The surface this binder covers is a patch of strands and adjoining loops on a DUF1989 domain-containing protein. All structures and binding effects here are computed predictions, not measurements.

Target: MTIRQREDQKPSPPQSILIPGGHGGALSIPRNSIFRITDLHGQQIVDLLAFRLPSLRERLSVSYTRYQQRGGALAAGDHLYTNNNNPMLRIREDSVRVHDMTFMACNPGFYAEQGLAGHRNCSENLLEGLRAAGVGEELVRDRLELPDPWNVFQNSPEYTLKGGLSTSRAGDYIELEAEMDVLVVGSSCPYDVEGFNGGNATDVMIEIVGRKEGF

Starting minibinder: QYTIPELVLLLRVVQRRQEAEAAGLDDVEGEDEADQALERRFFGDDDGDVDYAAEWERIKAMLYAAVREEQ

Predicted starting complex, target first:
């Protein structure tokens, strides 16, 4: 038996991930990093989850975030909060300024209701991203254990269950500071009915772009 | 000269090849003729020793430059 090992040149942790349109992906973000989510083509929603590493039990909560913000509006300087009411992410810069915390991740039942059984969905994409990052069933059994997402770049002008078509343009972004070690999971939302997401899901980028000052 | 969609496609290619190398697999699934032509135009015909980590950064820089020019 011949074993070839190149362990003396461990790869650096990934600093970015391209999430193909209609699919999911994940990126590990160390505490005190600044990371950016970029809509590369325009009009592309990203369903976003974030989990505190390593146990994943503490995670981004849109309901606690709405509680802390007294509504759905978020601006630079505001935080997103965990299911234990701790600050997890802070918005640093935001070229779009409208995102949604009121809609669910689409799932198989959502599409079956619309006569589109078999269509890709964000719930399965988010699990796909977790599995690709090495998160097994012992930590997240299936998509039904996932929390509701933060819908980045989704146009929600009154922050209610009344949304419009996305207004983000190619290169629009949001930059965030991580207040803890997190696994960020995104789905390039595959919903393409009636011009939603520009009629075709497109790629998005998540990337670490720096560290907080003093760290 | 590459368009934003072409540069994003090239990033997809690089990422798939890096993932395939890490898993010990070949990545030839799902490519069509136009995608293959773009790959040949950008990387050349001979697969040689492509440094995909360096190409990722180079293509990403080209993409963000193209995005800034459209704004």
């Amino acid at each position: 038996m011949t074993i070839r090992q190149r362990e003396d040149q461990k790869p650096s942790p990934p600093q970015s991930i391209l999430i193909p349109g209609g699919h999911g992906g994940a990126l590990s973000i160390p505490r005190n990093s600044i990371f950016r989510i970029t809509d590369l083509h325009g009009q592309q929603i990203v369903d976003l989850l974030a989990f505190r590493l390593p146990s994943l039990r503490e995670r981004l909560s849109v309901s606690y975030t709405r509680y802390q913000q007294r509504g759905g509006a978020l601006a630079a300087g505001d935080h997103l909060y965990t299911n234990n009411n701790n600050p997890m992410l802070r918005i640093r810069e935001d070229s779009v300024r409208v995102h949604d915390m009121t809609f669910m991740a689409c799932n198989p039942g959502f599409y079956a209701e619309q006569g589109l059984a078999g269509h890709r969905n964000c719930s399965e994409n988010l699990l796909e991203g977790l599995r690709a990052a090495g998160v097994g069933e012992e930590l997240v059994r299936d998509r039904l254990e996932l929390p509701d997402p933060w819908n980045v770049f989704q146009n929600s002008p009154e922050y209610t269950l009344k949304g419009g078509l996305s207004t983000s343009r190619a290169g629009d972004y949001i930059e965030l500071e991580a207040e803890m070690d997190v696994l960020v999971v995104g789905s390039s939302c595959p919903y393409d009915v009636e011009g939603f997401n520009g009629g075709n899901a497109t790629d998005v980028m998540i990337e670490i772009v720096g560290r907080k000052e003093g760290f | 000269q590459y368009t934003i969609p072409e540069l994003v496609l090239l990033l997809r290619v690089v990422q798939r090849r890096q993932e395939a190398e890490a898993a010990g697999l070949d990545d030839v699934e799902g490519e069509d003729e136009a995608d293959q032509a773009l790959e040949r135009r950008f990387f050349g015909d001979d697969d040689g020793d492509v440094d995909y980590a360096a190409e990722w950064e180079r293509i990403k820089a080209m993409l963000y430059a193209a995005v800034r020019e459209e704004q």

The binder's helix 1 lies across target Leu18, Pro20, His41 and Asp203, while helix 3 covers target Ser16, Leu40, Met205 and Glu207. Every replacement is made in the best binder so far, called the template.

## Mutant 1

Problem: How do Gln15Val and Lys60Asn rate as a modification?

Solution: Very harmful, the prediction says. Gln15 hydrogen-bonds to target Leu18's backbone, and Lys60 forms a salt bridge with target Glu207. Neither new side chain can do the same, which may explain why the binder settles differently, with Val15 against target Val98 and Asn60 bonded to target Leu165's backbone.

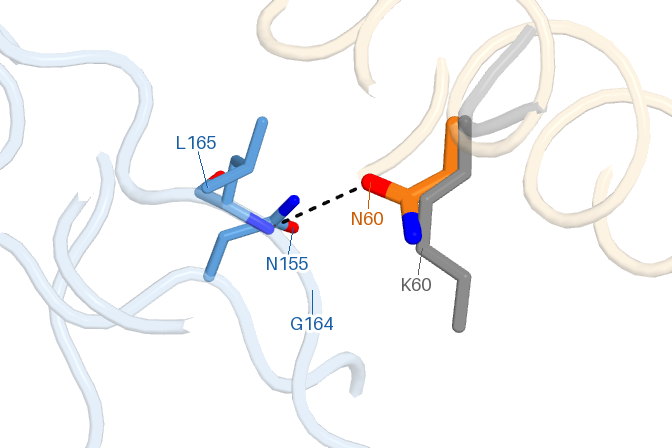
Lys60Asn, with the old binder overlaid on the new pose: old side chain gray, new orange, and target Asn155, Gly164 and Leu165 blue. Dashes in these pictures mark polar contacts in a single prediction; the text follows the consensus of the predictions, so the two can differ.

## Mutant 2

Problem: Do Val8Leu and Trp56Met cost us any binding?

Solution: Yes, predicted binding falls. Leu8 keeps target His41 but trades Leu40 and Asp203 for Leu18. Met56 loses tryptophan's hydrogen bond to target Ser16 and its packing against Met205. The binder shifts, and new contacts, including one from Lys60 to target Ser16, apparently fail to compensate.

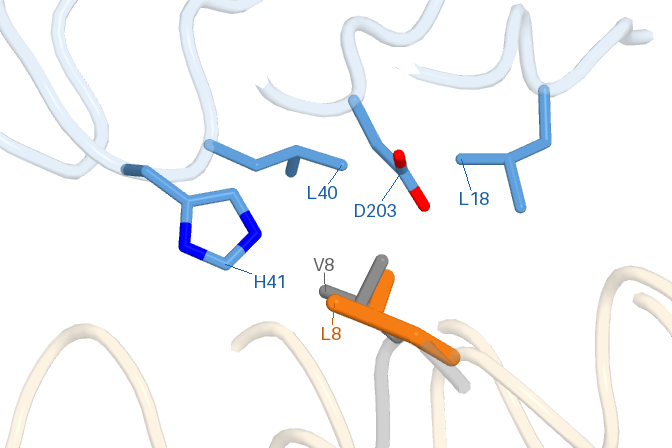
Val8Leu beside target Leu18, Leu40, His41 and Asp203.

## Mutant 3

Problem: We need a binder at least as good as the template. Does Pro5Ser with Glu19Trp clear that bar?

Solution: Yes, it is predicted to surpass it, and becomes the template. Glu19 has no lasting target contact, whereas Trp19 rests against target Ile17. Position 5 only grazes target His41 either way. Added nonpolar contact could help, as could removing a helical proline; the two are not separated.

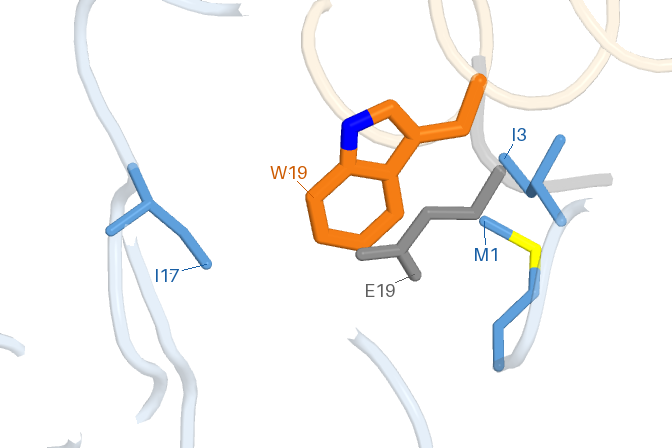
Glu19Trp with target Met1, Ile3 and Ile17.

## Mutant 4

Problem: What do Leu11Phe and Gln15Glu do to affinity?

Solution: They sharply reduce predicted affinity, leaving no reliable binding pose. Leu11 only brushes target Leu18 and Met205, while Gln15 bonds to that leucine's backbone. Glutamate lacks glutamine's hydrogen-bond donor, a plausible cause, though phenylalanine's bulk may contribute.

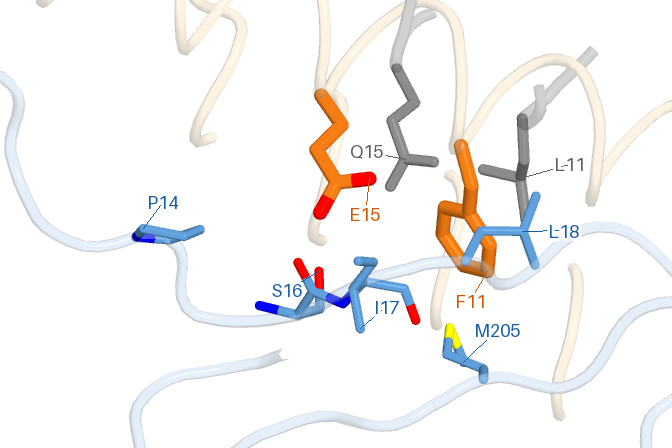
Gln15Glu and Leu11Phe near target Ser16, Ile17, Leu18 and Met205.

## Mutant 5

Problem: What is the expected effect of Leu11Ile with Gln15Glu?

Solution: Binding is expected to diminish greatly. Ile11 gains packing against target Leu18, but Glu15 holds nothing steadily. Val8 also leaves target Leu40 and His41, and Arg12 leaves target Leu18, suggesting that helix 1 loosens.

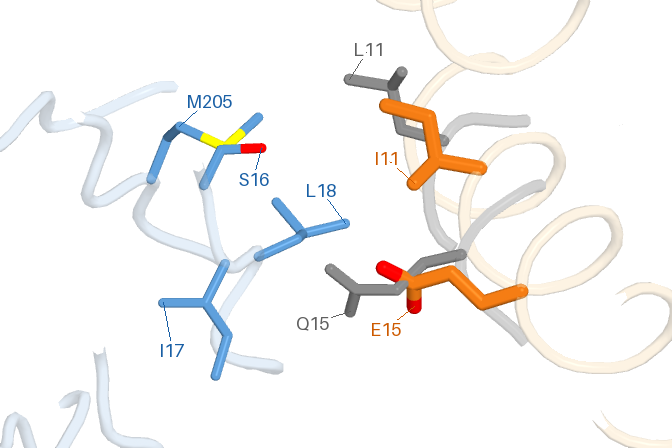
Gln15Glu and Leu11Ile near target Ser16, Ile17, Leu18 and Met205.

## Mutant 6

Problem: Do Ile4Trp and Leu11Asp improve complementarity at the interface?

Solution: No, modelled binding worsens severely, and the binder cannot be placed with confidence. In the template, Ile4 sits against target His41, and Leu11 near target Leu18 and Met205. Tryptophan may crowd the first site, and aspartate would bring charge to the nonpolar second.

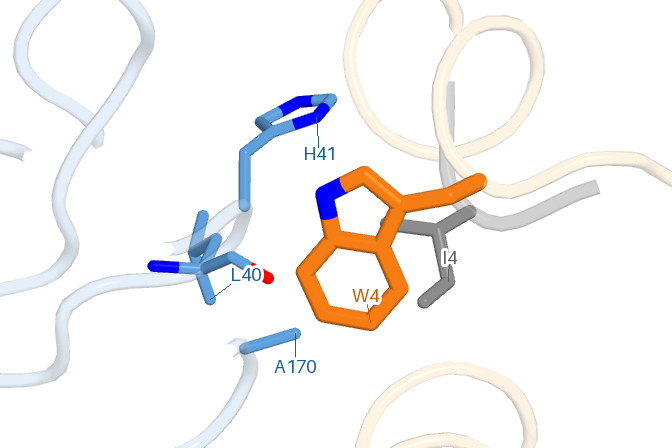
Ile4Trp, overlaid on the earlier design's pose, with target Leu40, His41 and Ala170.

## Mutant 7

Problem: How should we rate Ala22Asp with Tyr64His?

Solution: Harmful to predicted binding. His64 keeps the hydrogen bond to target Glu207 but loses tyrosine's packing there, so the larger ring may matter. Asp22 skims target Pro11, where alanine has no steady contact. The binder shifts, bringing Trp56 to target Ile17 and Lys60 to target Ser16.

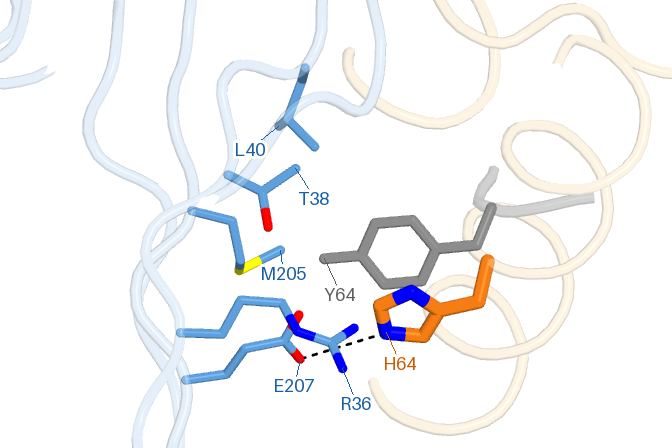
Tyr64His among target Thr38, Leu40, Met205 and Glu207.

## Mutant 8

Problem: Is there a binding cost to Trp19Leu with Gln71Met?

Solution: No, computed binding roughly holds, and the template stays. Leu19 gives up the packing against target Ile17, and Met71 loses glutamine's hydrogen bond to target Ala170's backbone. Neither contact appears essential.

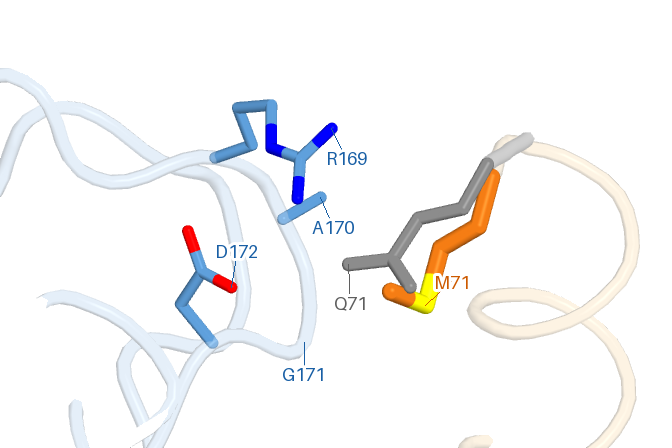
Gln71Met beside target Arg169, Ala170, Gly171 and Asp172.

## Mutant 9

Problem: Does Arg12Glu with Trp56Glu at least match the template?

Solution: No, it is predicted to fall far short, with no dependable pose. Arg12 lies against target Leu18 and Pro20 and pairs with Asp203, which glutamate would probably repel. Glu56 removes the ring that bonds to target Ser16 and covers Met205. Either loss could be responsible.

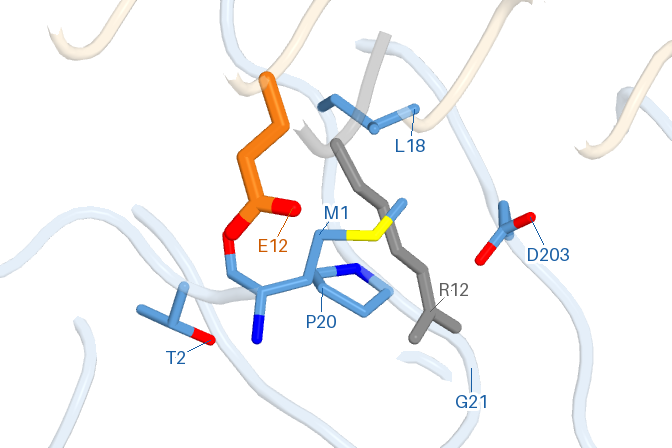
Arg12Glu with target Leu18, Pro20, Gly21 and Asp203.

## Mutant 10

Problem: What happens to affinity with Ala22Phe and Lys60Asp?

Solution: Predicted affinity drops steeply, and the binder's placement becomes uncertain. Ala22 has no steady contact to lose, but Lys60 lies along target Met205 and pairs with Glu207. A short, acidic aspartate plausibly spoils both interactions.

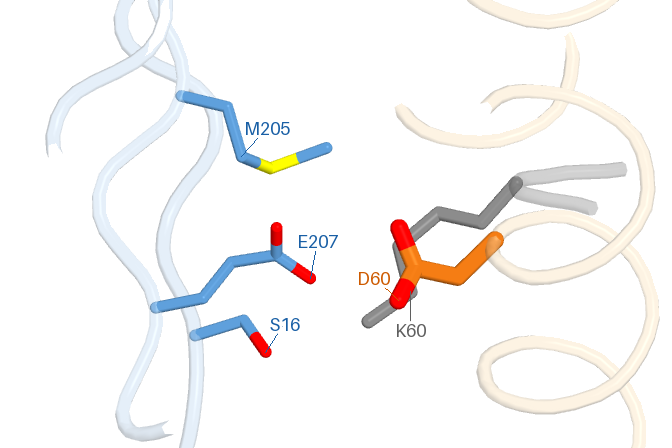
Lys60Asp with target Ser16, Met205 and Glu207.

## Mutant 11

Problem: In brief, what should we expect from Val8Tyr with Ala22Thr?

Solution: Much weaker binding is expected, and no trustworthy pose emerges. Val8 nestles among target Leu40, His41 and Asp203, where tyrosine is probably too large. Ala22 makes no stable contact, although threonine's share is not isolated.

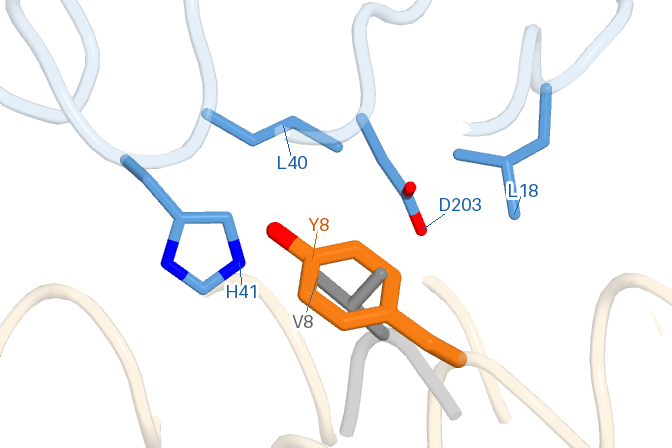
Val8Tyr beside target Leu18, Leu40, His41 and Asp203.

## Mutant 12

Problem: Do Lys60Glu and Gln71Phe make the surfaces more complementary?

Solution: No, modelled binding worsens. Glu60 puts a negative charge beside target Glu207 in place of the salt bridge, and Tyr64 loses its packing there. Phe71 exchanges a backbone hydrogen bond for packing against target Arg169 and Ala170. Repulsion seems the likelier cause, since Mutant 8 tolerates losing that bond.

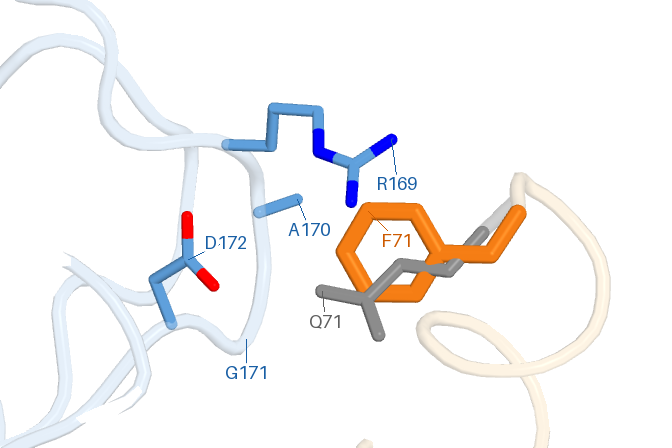
Gln71Phe beside target Arg169, Ala170, Gly171 and Asp172.

## Mutant 13

Problem: How does Val8Leu rate when paired with Trp19Arg?

Solution: About neutral in the prediction, so the template stays. Leu8 keeps target Asp203 but not Leu40 or His41, Arg19 merely brushes target Ile17, and Arg12 slips off target Leu18. Leucine's acceptance here points toward Trp56Met as the trouble in Mutant 2.

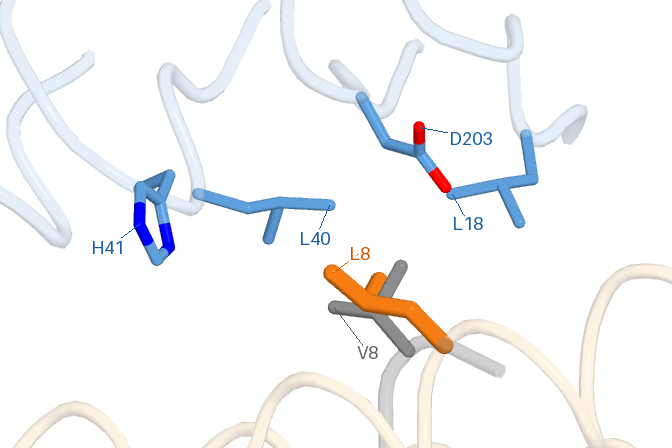
Val8Leu with target Leu18, Leu40, His41 and Asp203.

## Mutant 14

Problem: Do Gln15Met and Ala23Lys cost anything in binding?

Solution: Yes, much predicted binding is lost. Met15 lies against target Leu18 and Pro20 but lacks glutamine's backbone hydrogen bond, and Trp19 leaves target Ile17. Position 23 has no steady contact either way. Packing at 15 seems a poor substitute for the bond.

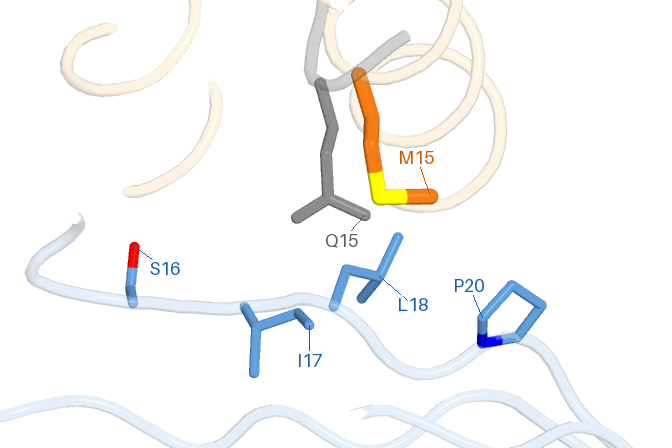
Gln15Met with target Ser16, Ile17, Leu18 and Pro20.

## Mutant 15

Problem: Is Ile4Met with Ala22Leu at least as good as the template?

Solution: Yes, it is predicted to roughly match it, though it is not carried forward. Met4 keeps isoleucine's contact with target His41. Leu22 gains packing against target Pro11, while Val8 loses target Leu40, so the changes may cancel.

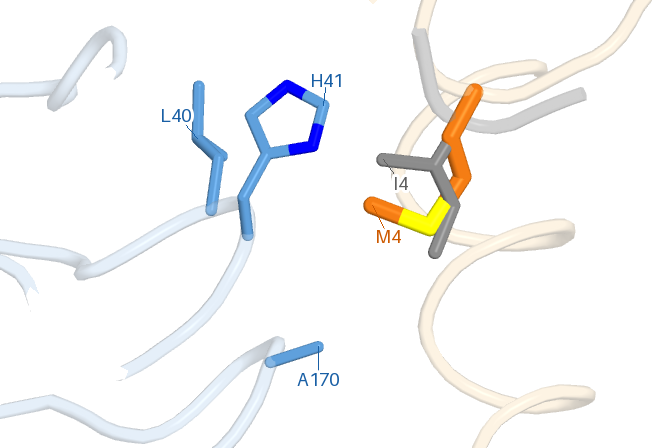
Ile4Met with target Leu40, His41 and Ala170.

## Mutant 16

Problem: What do Val67Ile and Gln71Arg do to affinity?

Solution: They raise predicted affinity, and both join the template. Val67 touches the target only lightly, whereas the larger Ile67 settles against target Leu40 and Gly171. Arg71 keeps the bond to target Ala170's backbone and adds a salt bridge with Asp172, despite the target's positive Arg169 nearby. Either replacement, or both, may supply the gain.

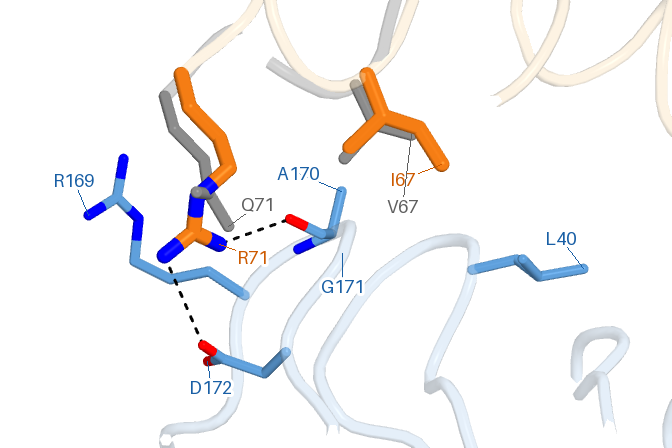
Gln71Arg and Val67Ile with target Leu40, Arg169, Ala170, Gly171 and Asp172.

## What the target wants

The best design carries Pro5Ser, Glu19Trp, Val67Ile and Gln71Arg. It is predicted to bind better than the starting binder, through a confidently modelled interface.

Final binder: QYTISELVLLLRVVQRRQWAEAAGLDDVEGEDEADQALERRFFGDDDGDVDYAAEWERIKAMLYAAIREER

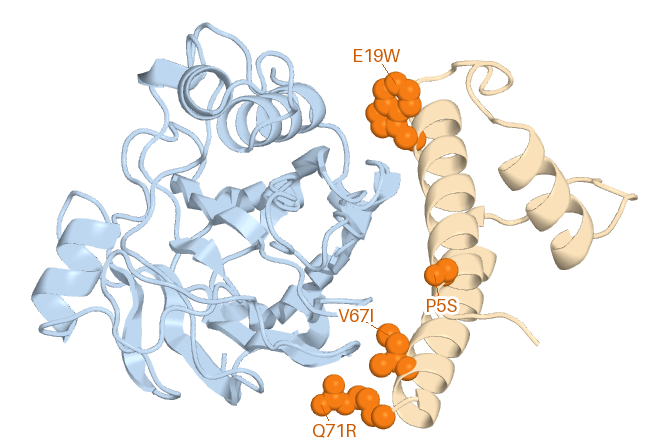
The final complex, target pale blue and binder pale orange, with side chains that differ from the start as orange spheres.

Because replacements come in pairs, each position's role is an inference. On helix 1, the predictions favor a modest aliphatic residue at 8 beside target Leu40 and His41, arginine at 12 opposite target Asp203, and glutamine at 15 to bond with target Leu18's backbone.

On helix 3, they favor tryptophan at 56 over target Ser16 and Met205, lysine at 60 and tyrosine at 64 around target Glu207, and isoleucine at 67 beside the unvaried Leu63 on target Leu40. Arginine at the terminal position 71 suits target Asp172.

Binder positions 19 and 22 appear more forgiving. The predictions discourage acidic side chains at 11, 12, 56 and 60, a large ring at 8, and giving up the amide at 15.